The target was an SRPBCC domain-containing protein from Bacteroidota.

Target sequence: MKQLRTEVHINAPTTVVWQILRAFEEYPSWNPFVVHIEGDLKLAGNLKTTMMLNGKAQHFAPKVMALEPGKKFEWLGKMPLGLFNGHHYFHLEPIGAEQTKFIHGEHFSGLLRGLIMRMIGAETLRSFEAMNAALKARAEAWQ

Starting minibinder: DDEEEDEEALEELEEEAEEIAKAFGFNKKQKKKFKEKFPEKIKKIFDALFGDDDDDEGMTAEDAIKDFAKFIEELRKEGKQ

All structures and binding outcomes described here were computed rather than measured.

The first design swapped F to V at binder position 38 and A to H at position 61, a change predicted to be strongly affinity-reducing. F38 had rested against the target's L115, and A61 had made a backbone hydrogen bond to its Q58. Afterward the binder could not be placed reliably, so there were no new contacts to explain the result. The starting design was retained.

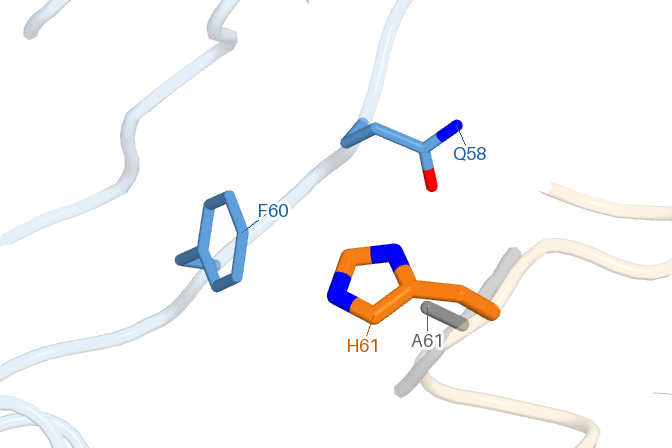
A to H at position 61 near target Q58 and F60, with the old side chain gray, the new one orange and target residues blue. These views use one predicted model apiece and draw its polar contacts as dashes; a bond that most other predictions lack is treated as absent in the text.

With E to M at position 16 and L to N at position 49, the predicted interface was far worse than the starting one. M16 kept the contact with target L115. In the binder's second helix, however, L49 had touched target M119 and I120, and N49 held only I120. A polar amide probably suited that greasy patch poorly, though its effect was not isolated. Both swaps were dropped.

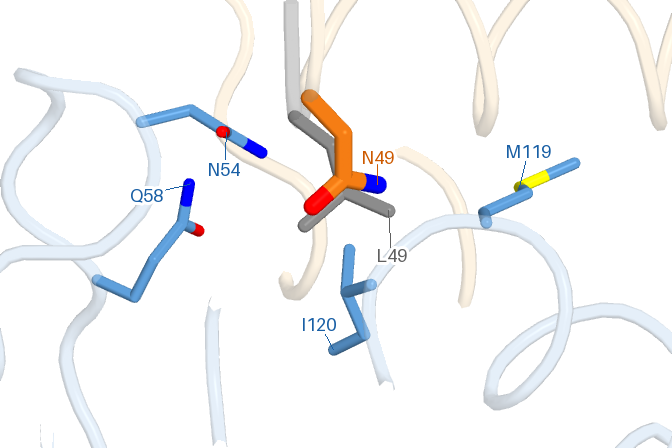
L to N at position 49, with target N54, Q58, M119 and I120.

The design carrying D to E at position 53 and F to Y at position 68 was predicted to bind about as tightly as the start. Loop position 53 lost its faint contact with the target. F68 had lain against target L83 and L112; in an altered pose, Y68 met L81, L83 and L111 and hydrogen-bonded to the L81 backbone. The new bond came with no net gain, and neither swap was kept.

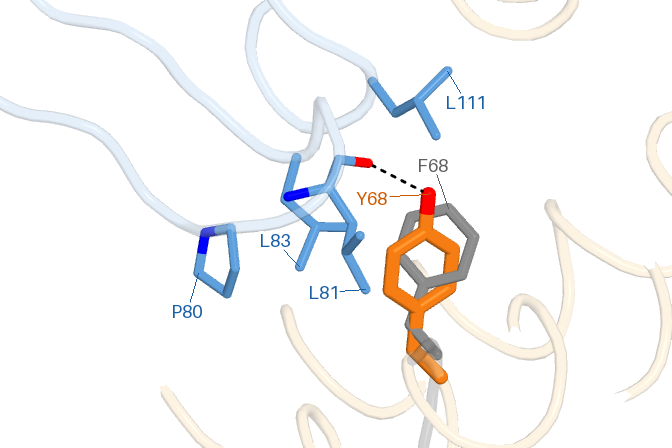
F to Y at position 68, with the old binder laid onto the new pose beside target P80, L81, L83 and L111.

The modelled affinity conferred by F to L at position 50 and E to A at position 62 exceeded that of the start. L50 stayed on target M119 but let go of N54, while A62 preserved the contact with target M79. Backbone hydrogen bonds from binder D47 and A48 to target K56 disappeared, so the contacts alone did not explain the gain. Removing a charge beside a hydrophobic methionine may have helped. This became the best design so far.

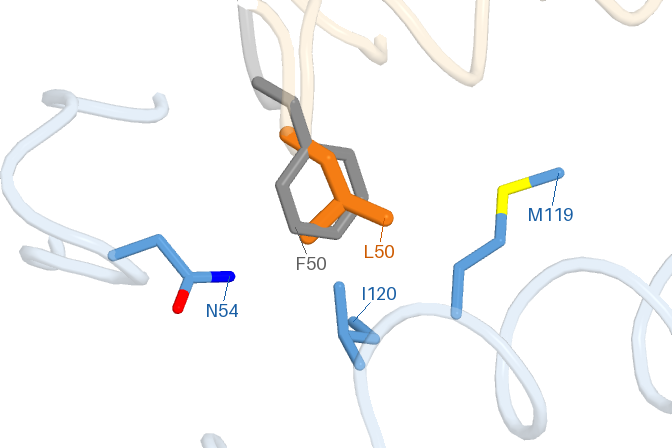
F to L at position 50, beside target N54, M119 and I120.

Swapping F to A at position 24 and L to A at position 50 lowered predicted affinity. F24 had covered target L81 and L111, whereas A24 made no lasting contact. L50 had leaned on target M119, which A50 only grazed. Both alanines took away nonpolar surface, a plausible cost that new contacts elsewhere apparently did not repay. The pair was discarded.

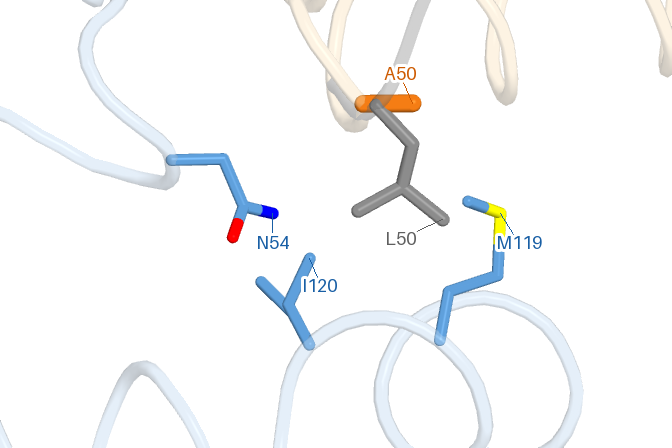
L to A at position 50, beside target N54, M119 and I120.

Introduced into the best design so far, E to T at position 16 and D to N at position 47 gave an improved computed affinity. Locally little changed: T16 still met target L115, and N47 still brushed target K56. Elsewhere in the first helix, E12 gained contacts with target G114 and L115, and I20 with target L111. That helix may have settled more snugly, although neither swap could be credited alone. Both were carried forward.

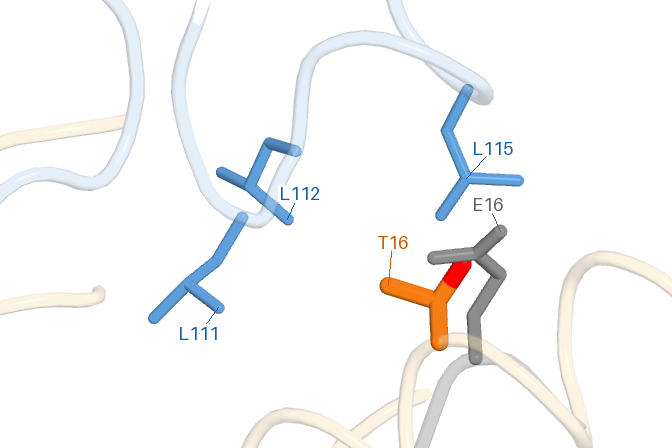
E to T at position 16, with target L111, L112 and L115.

Together, E to D at position 12 and A to S at position 61 were an affinity-reducing change in the prediction. D12 kept the salt bridge to target R118 but lost the hold that E12 had on G114 and L115, perhaps because aspartate is one carbon shorter. S61 added a hydrogen bond to target Q58 alongside the existing backbone one. Despite that extra bond, the pair was set aside.

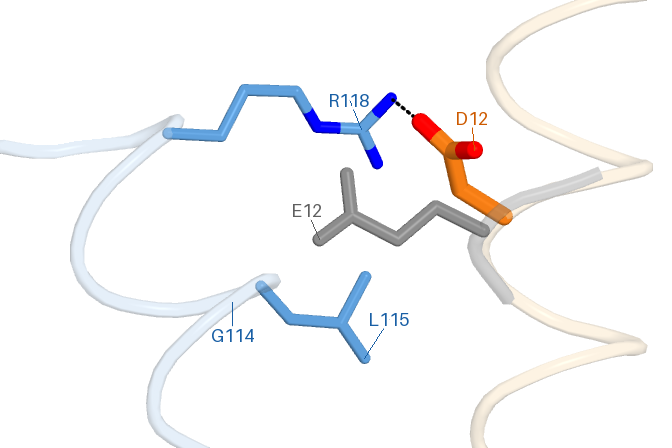
E to D at position 12, with target G114, L115 and R118.

For E to D at position 12 combined with I to M at position 65, the modelled interface was worse than that of the best design so far. D12 retained only the salt bridge to target R118. M65 stayed on target M79 but traded L83 for F84 and I116. A second setback involving aspartate suggested that reach mattered at position 12, though methionine may have contributed. Neither swap was adopted.

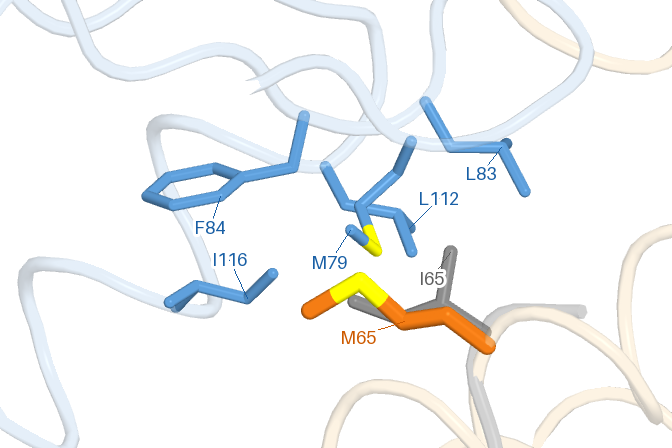
I to M at position 65, among target M79, L83, F84, L112 and I116.

A design with L to A at position 49 and I to V at position 65 was expected to bind far less tightly than the best design so far. A49 lost target M119 and only skimmed I120, while its binder neighbor L50 shifted from M119 to I120. V65 still reached target M79 and L83. The contacts pointed to the missing leucine bulk as the likelier cause, and both swaps were rejected.

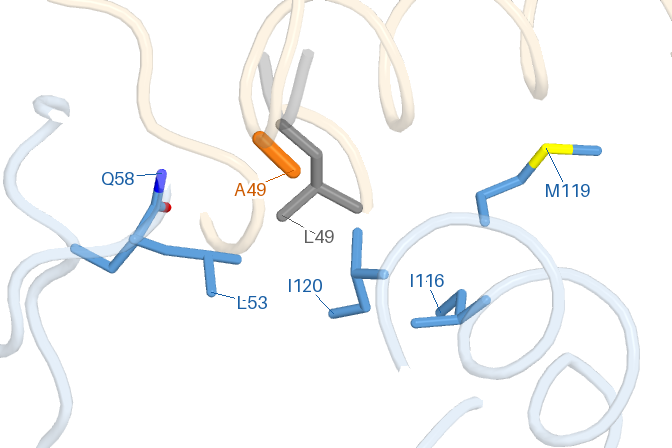
L to A at position 49, with target L53, Q58, I116, M119 and I120.

The predicted affinity conferred by E to A at position 5 and A to M at position 9 roughly equaled that of the best design so far. Position 5 gave up a backbone hydrogen bond to target R118, while M9 lay against that arginine, which A9 had hardly reached. The loss and gain may have offset each other. The swaps were not kept.

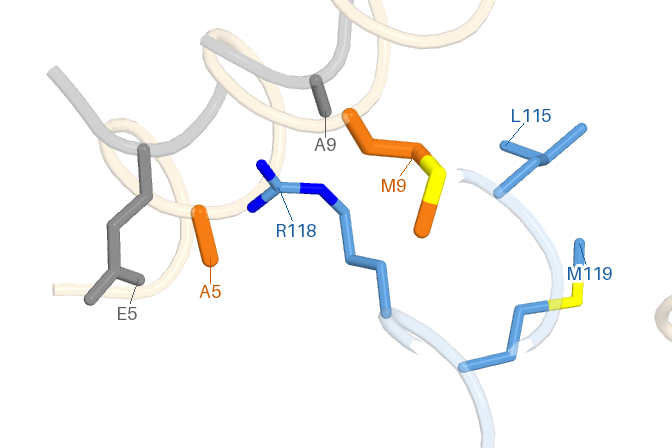
A to M at position 9 and E to A at position 5, with target L115, R118 and M119.

Swapping T to N at position 60 and R to A at position 76 left computed affinity essentially unchanged. Like the threonine, N60 only brushed target A57, Q58 and H59, and A76 lost a marginal contact with target L81. Both positions lay at the rim of the interface, where these side chains seemed to matter little. The best design so far stood.

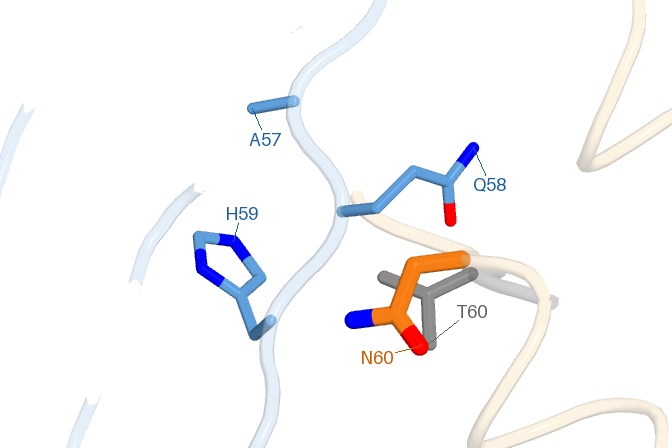
T to N at position 60, beside target A57, Q58 and H59.

Introduced together, A to I at position 9 and K to R at position 66 gave a predicted affinity that was conserved. I9 made fuller contact with target R118, as methionine had, again without an overall benefit. R66 reproduced the lysine's contacts with target M79 and P80, consistent with one long, positively charged side chain standing in for another. Neither was carried forward.

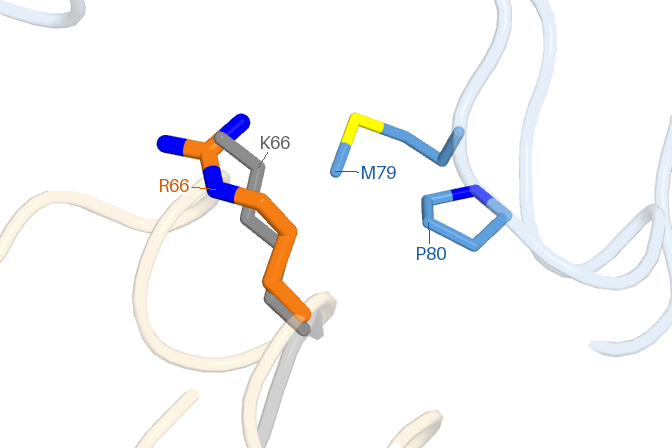
K to R at position 66, beside target M79 and P80.

The pairing of L to T at position 13 and F to L at position 68 was modelled as an affinity-neutral change. T13 largely withdrew from target L115, but binder F38 picked up contacts with target L112 and L115, possibly compensating. L68 held target L83 and L112 as phenylalanine had, suggesting that an aromatic ring was unnecessary there. The best design so far was unchanged.

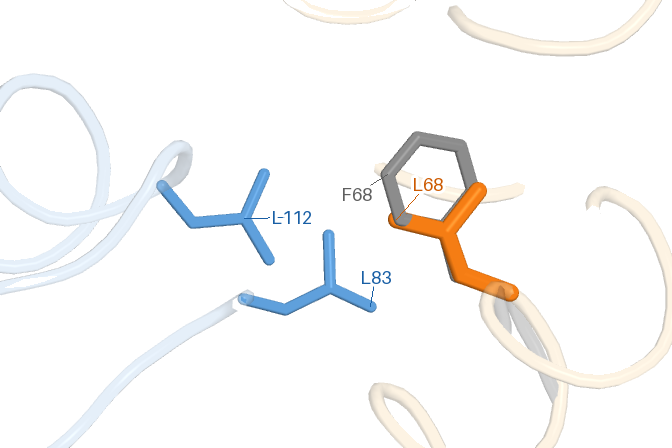
F to L at position 68, with target L83 and L112.

With F to L at position 24 and A to S at position 62, the predicted interface was worse than that of the best design so far. L24 reached target L111 but no longer L81, and binder A23 also lost L111. S62 remained against target M79. Either the smaller side chain at 24 or a hydroxyl beside methionine could have been responsible, and both swaps were dropped.

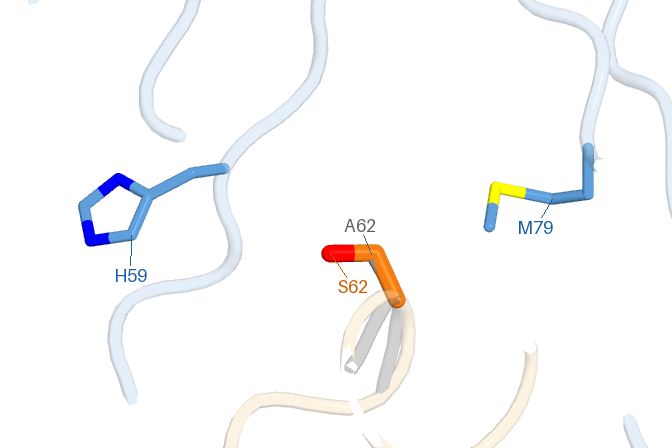
A to S at position 62, with target H59 and M79.

The design combining F to L at position 24 with L to F at position 49 was predicted to bind less tightly than the best design so far. Here L24 lost target L81 and scarcely reached L111. F49 kept target I120 but exchanged M119 for Q58 and I116. Both swaps preserved hydrophobic character, so size and shape probably mattered too. Neither was retained.

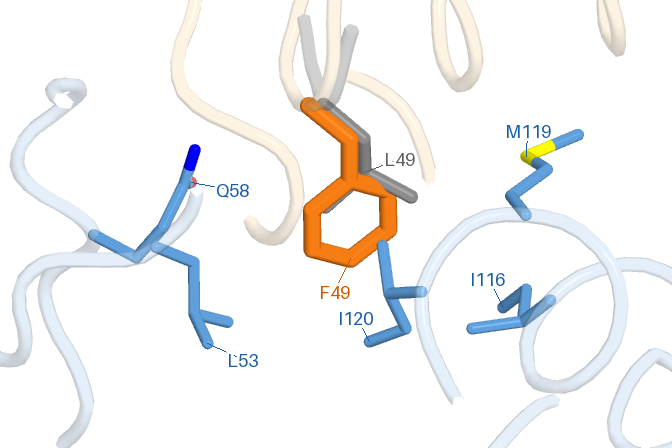
L to F at position 49, with target L53, Q58, I116, M119 and I120.

The computed affinity conferred by I to F at position 45 and D to E at position 53 trailed far behind that of the best design so far. I45 had lightly touched target L112, I116 and M119. F45 pressed against I116, while binder L49, A62 and I65 lost target M79 or other nearby partners: M119, M79 and L83, respectively. E53 had no stable contact and had already appeared in a neutral design, so crowding by the ring seemed the likelier explanation. The pair was discarded.

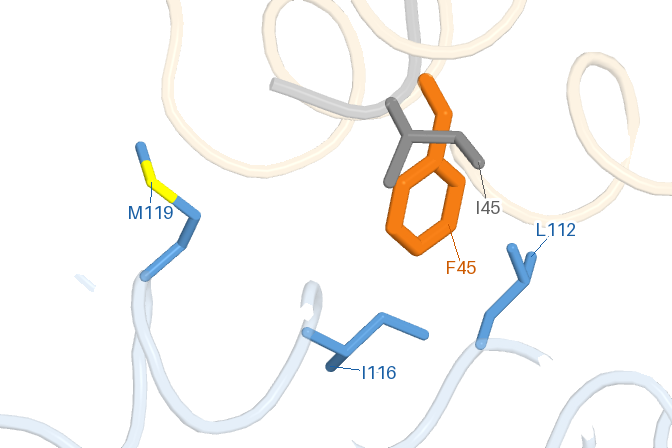
I to F at position 45, with target L112, I116 and M119.

Swapping A to R at position 48 and A to W at position 69 sharply lowered predicted affinity. A48 had made a backbone hydrogen bond to target Q58, and A69 had nestled against target P80 and L81. No dependable arrangement of the complex emerged afterward. Large side chains may not have fit where the proteins approached so closely, but there were no contacts to confirm this. Both alanines stayed.

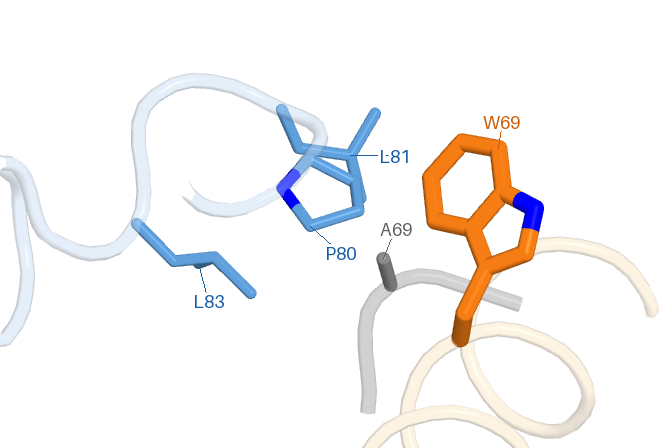
A to W at position 69, with target P80, L81 and L83.

Introduced into the best design so far, E to Q at position 8 and F to M at position 68 left the expected affinity about the same. Position 8 only grazed target R118, whether charged or neutral. M68 kept target L83 but lost L112, which binder F38 took up along with L115, again suggesting some flexibility around position 68. These swaps were not adopted.

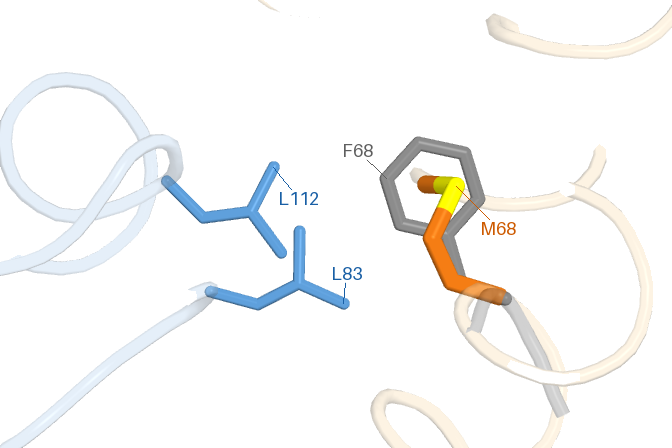
F to M at position 68, with target L83 and L112.

The best design overall had better predicted binding than the start and a confidently modelled interface. It carried E to T at position 16, D to N at position 47, F to L at position 50 and E to A at position 62.

Final sequence: DDEEEDEEALEELEETAEEIAKAFGFNKKQKKKFKEKFPEKIKKIFNALLGDDDDDEGMTAADAIKDFAKFIEELRKEGKQ

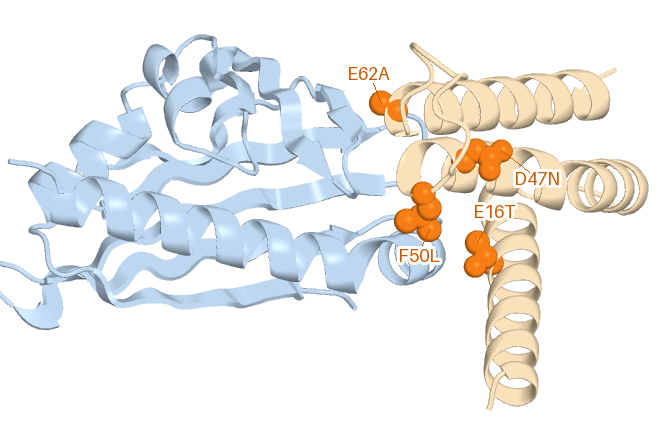
The whole final complex, with the target pale blue, the binder pale orange and side chains that differ from the start as orange spheres.

The predictions favored a binder that covered two largely hydrophobic parts of the target: the stretch from L111 to I120, and the patch formed by M79, P80, L81 and L83. Binder F24 bridged them with a large aromatic ring. Leucines at 49 and 50, together with F46, covered the area around target M119, while binder I65, A69 and I72 lined the other patch. At the edges, the predictions favored a glutamate at 12, long enough to pair with target R118 while touching G114 and L115, and alanines at 48 and 61 with backbone hydrogen bonds to target Q58. Both gains also replaced acidic residues with neutral ones, at 16, 47 and 62.

Because swaps came in pairs, these individual preferences remained inferences. Designs fared worse when they shrank 12 or 24, replaced L49 or I65, or added bulk at 45, 48, 61 or 69. Position 68 accepted several sizable, mostly nonpolar side chains, and swaps at rim positions such as 8, 9, 60 and 76 made little difference. Overall, the predictions favored well-fitted hydrophobic side chains over extra bulk or an added hydrogen bond.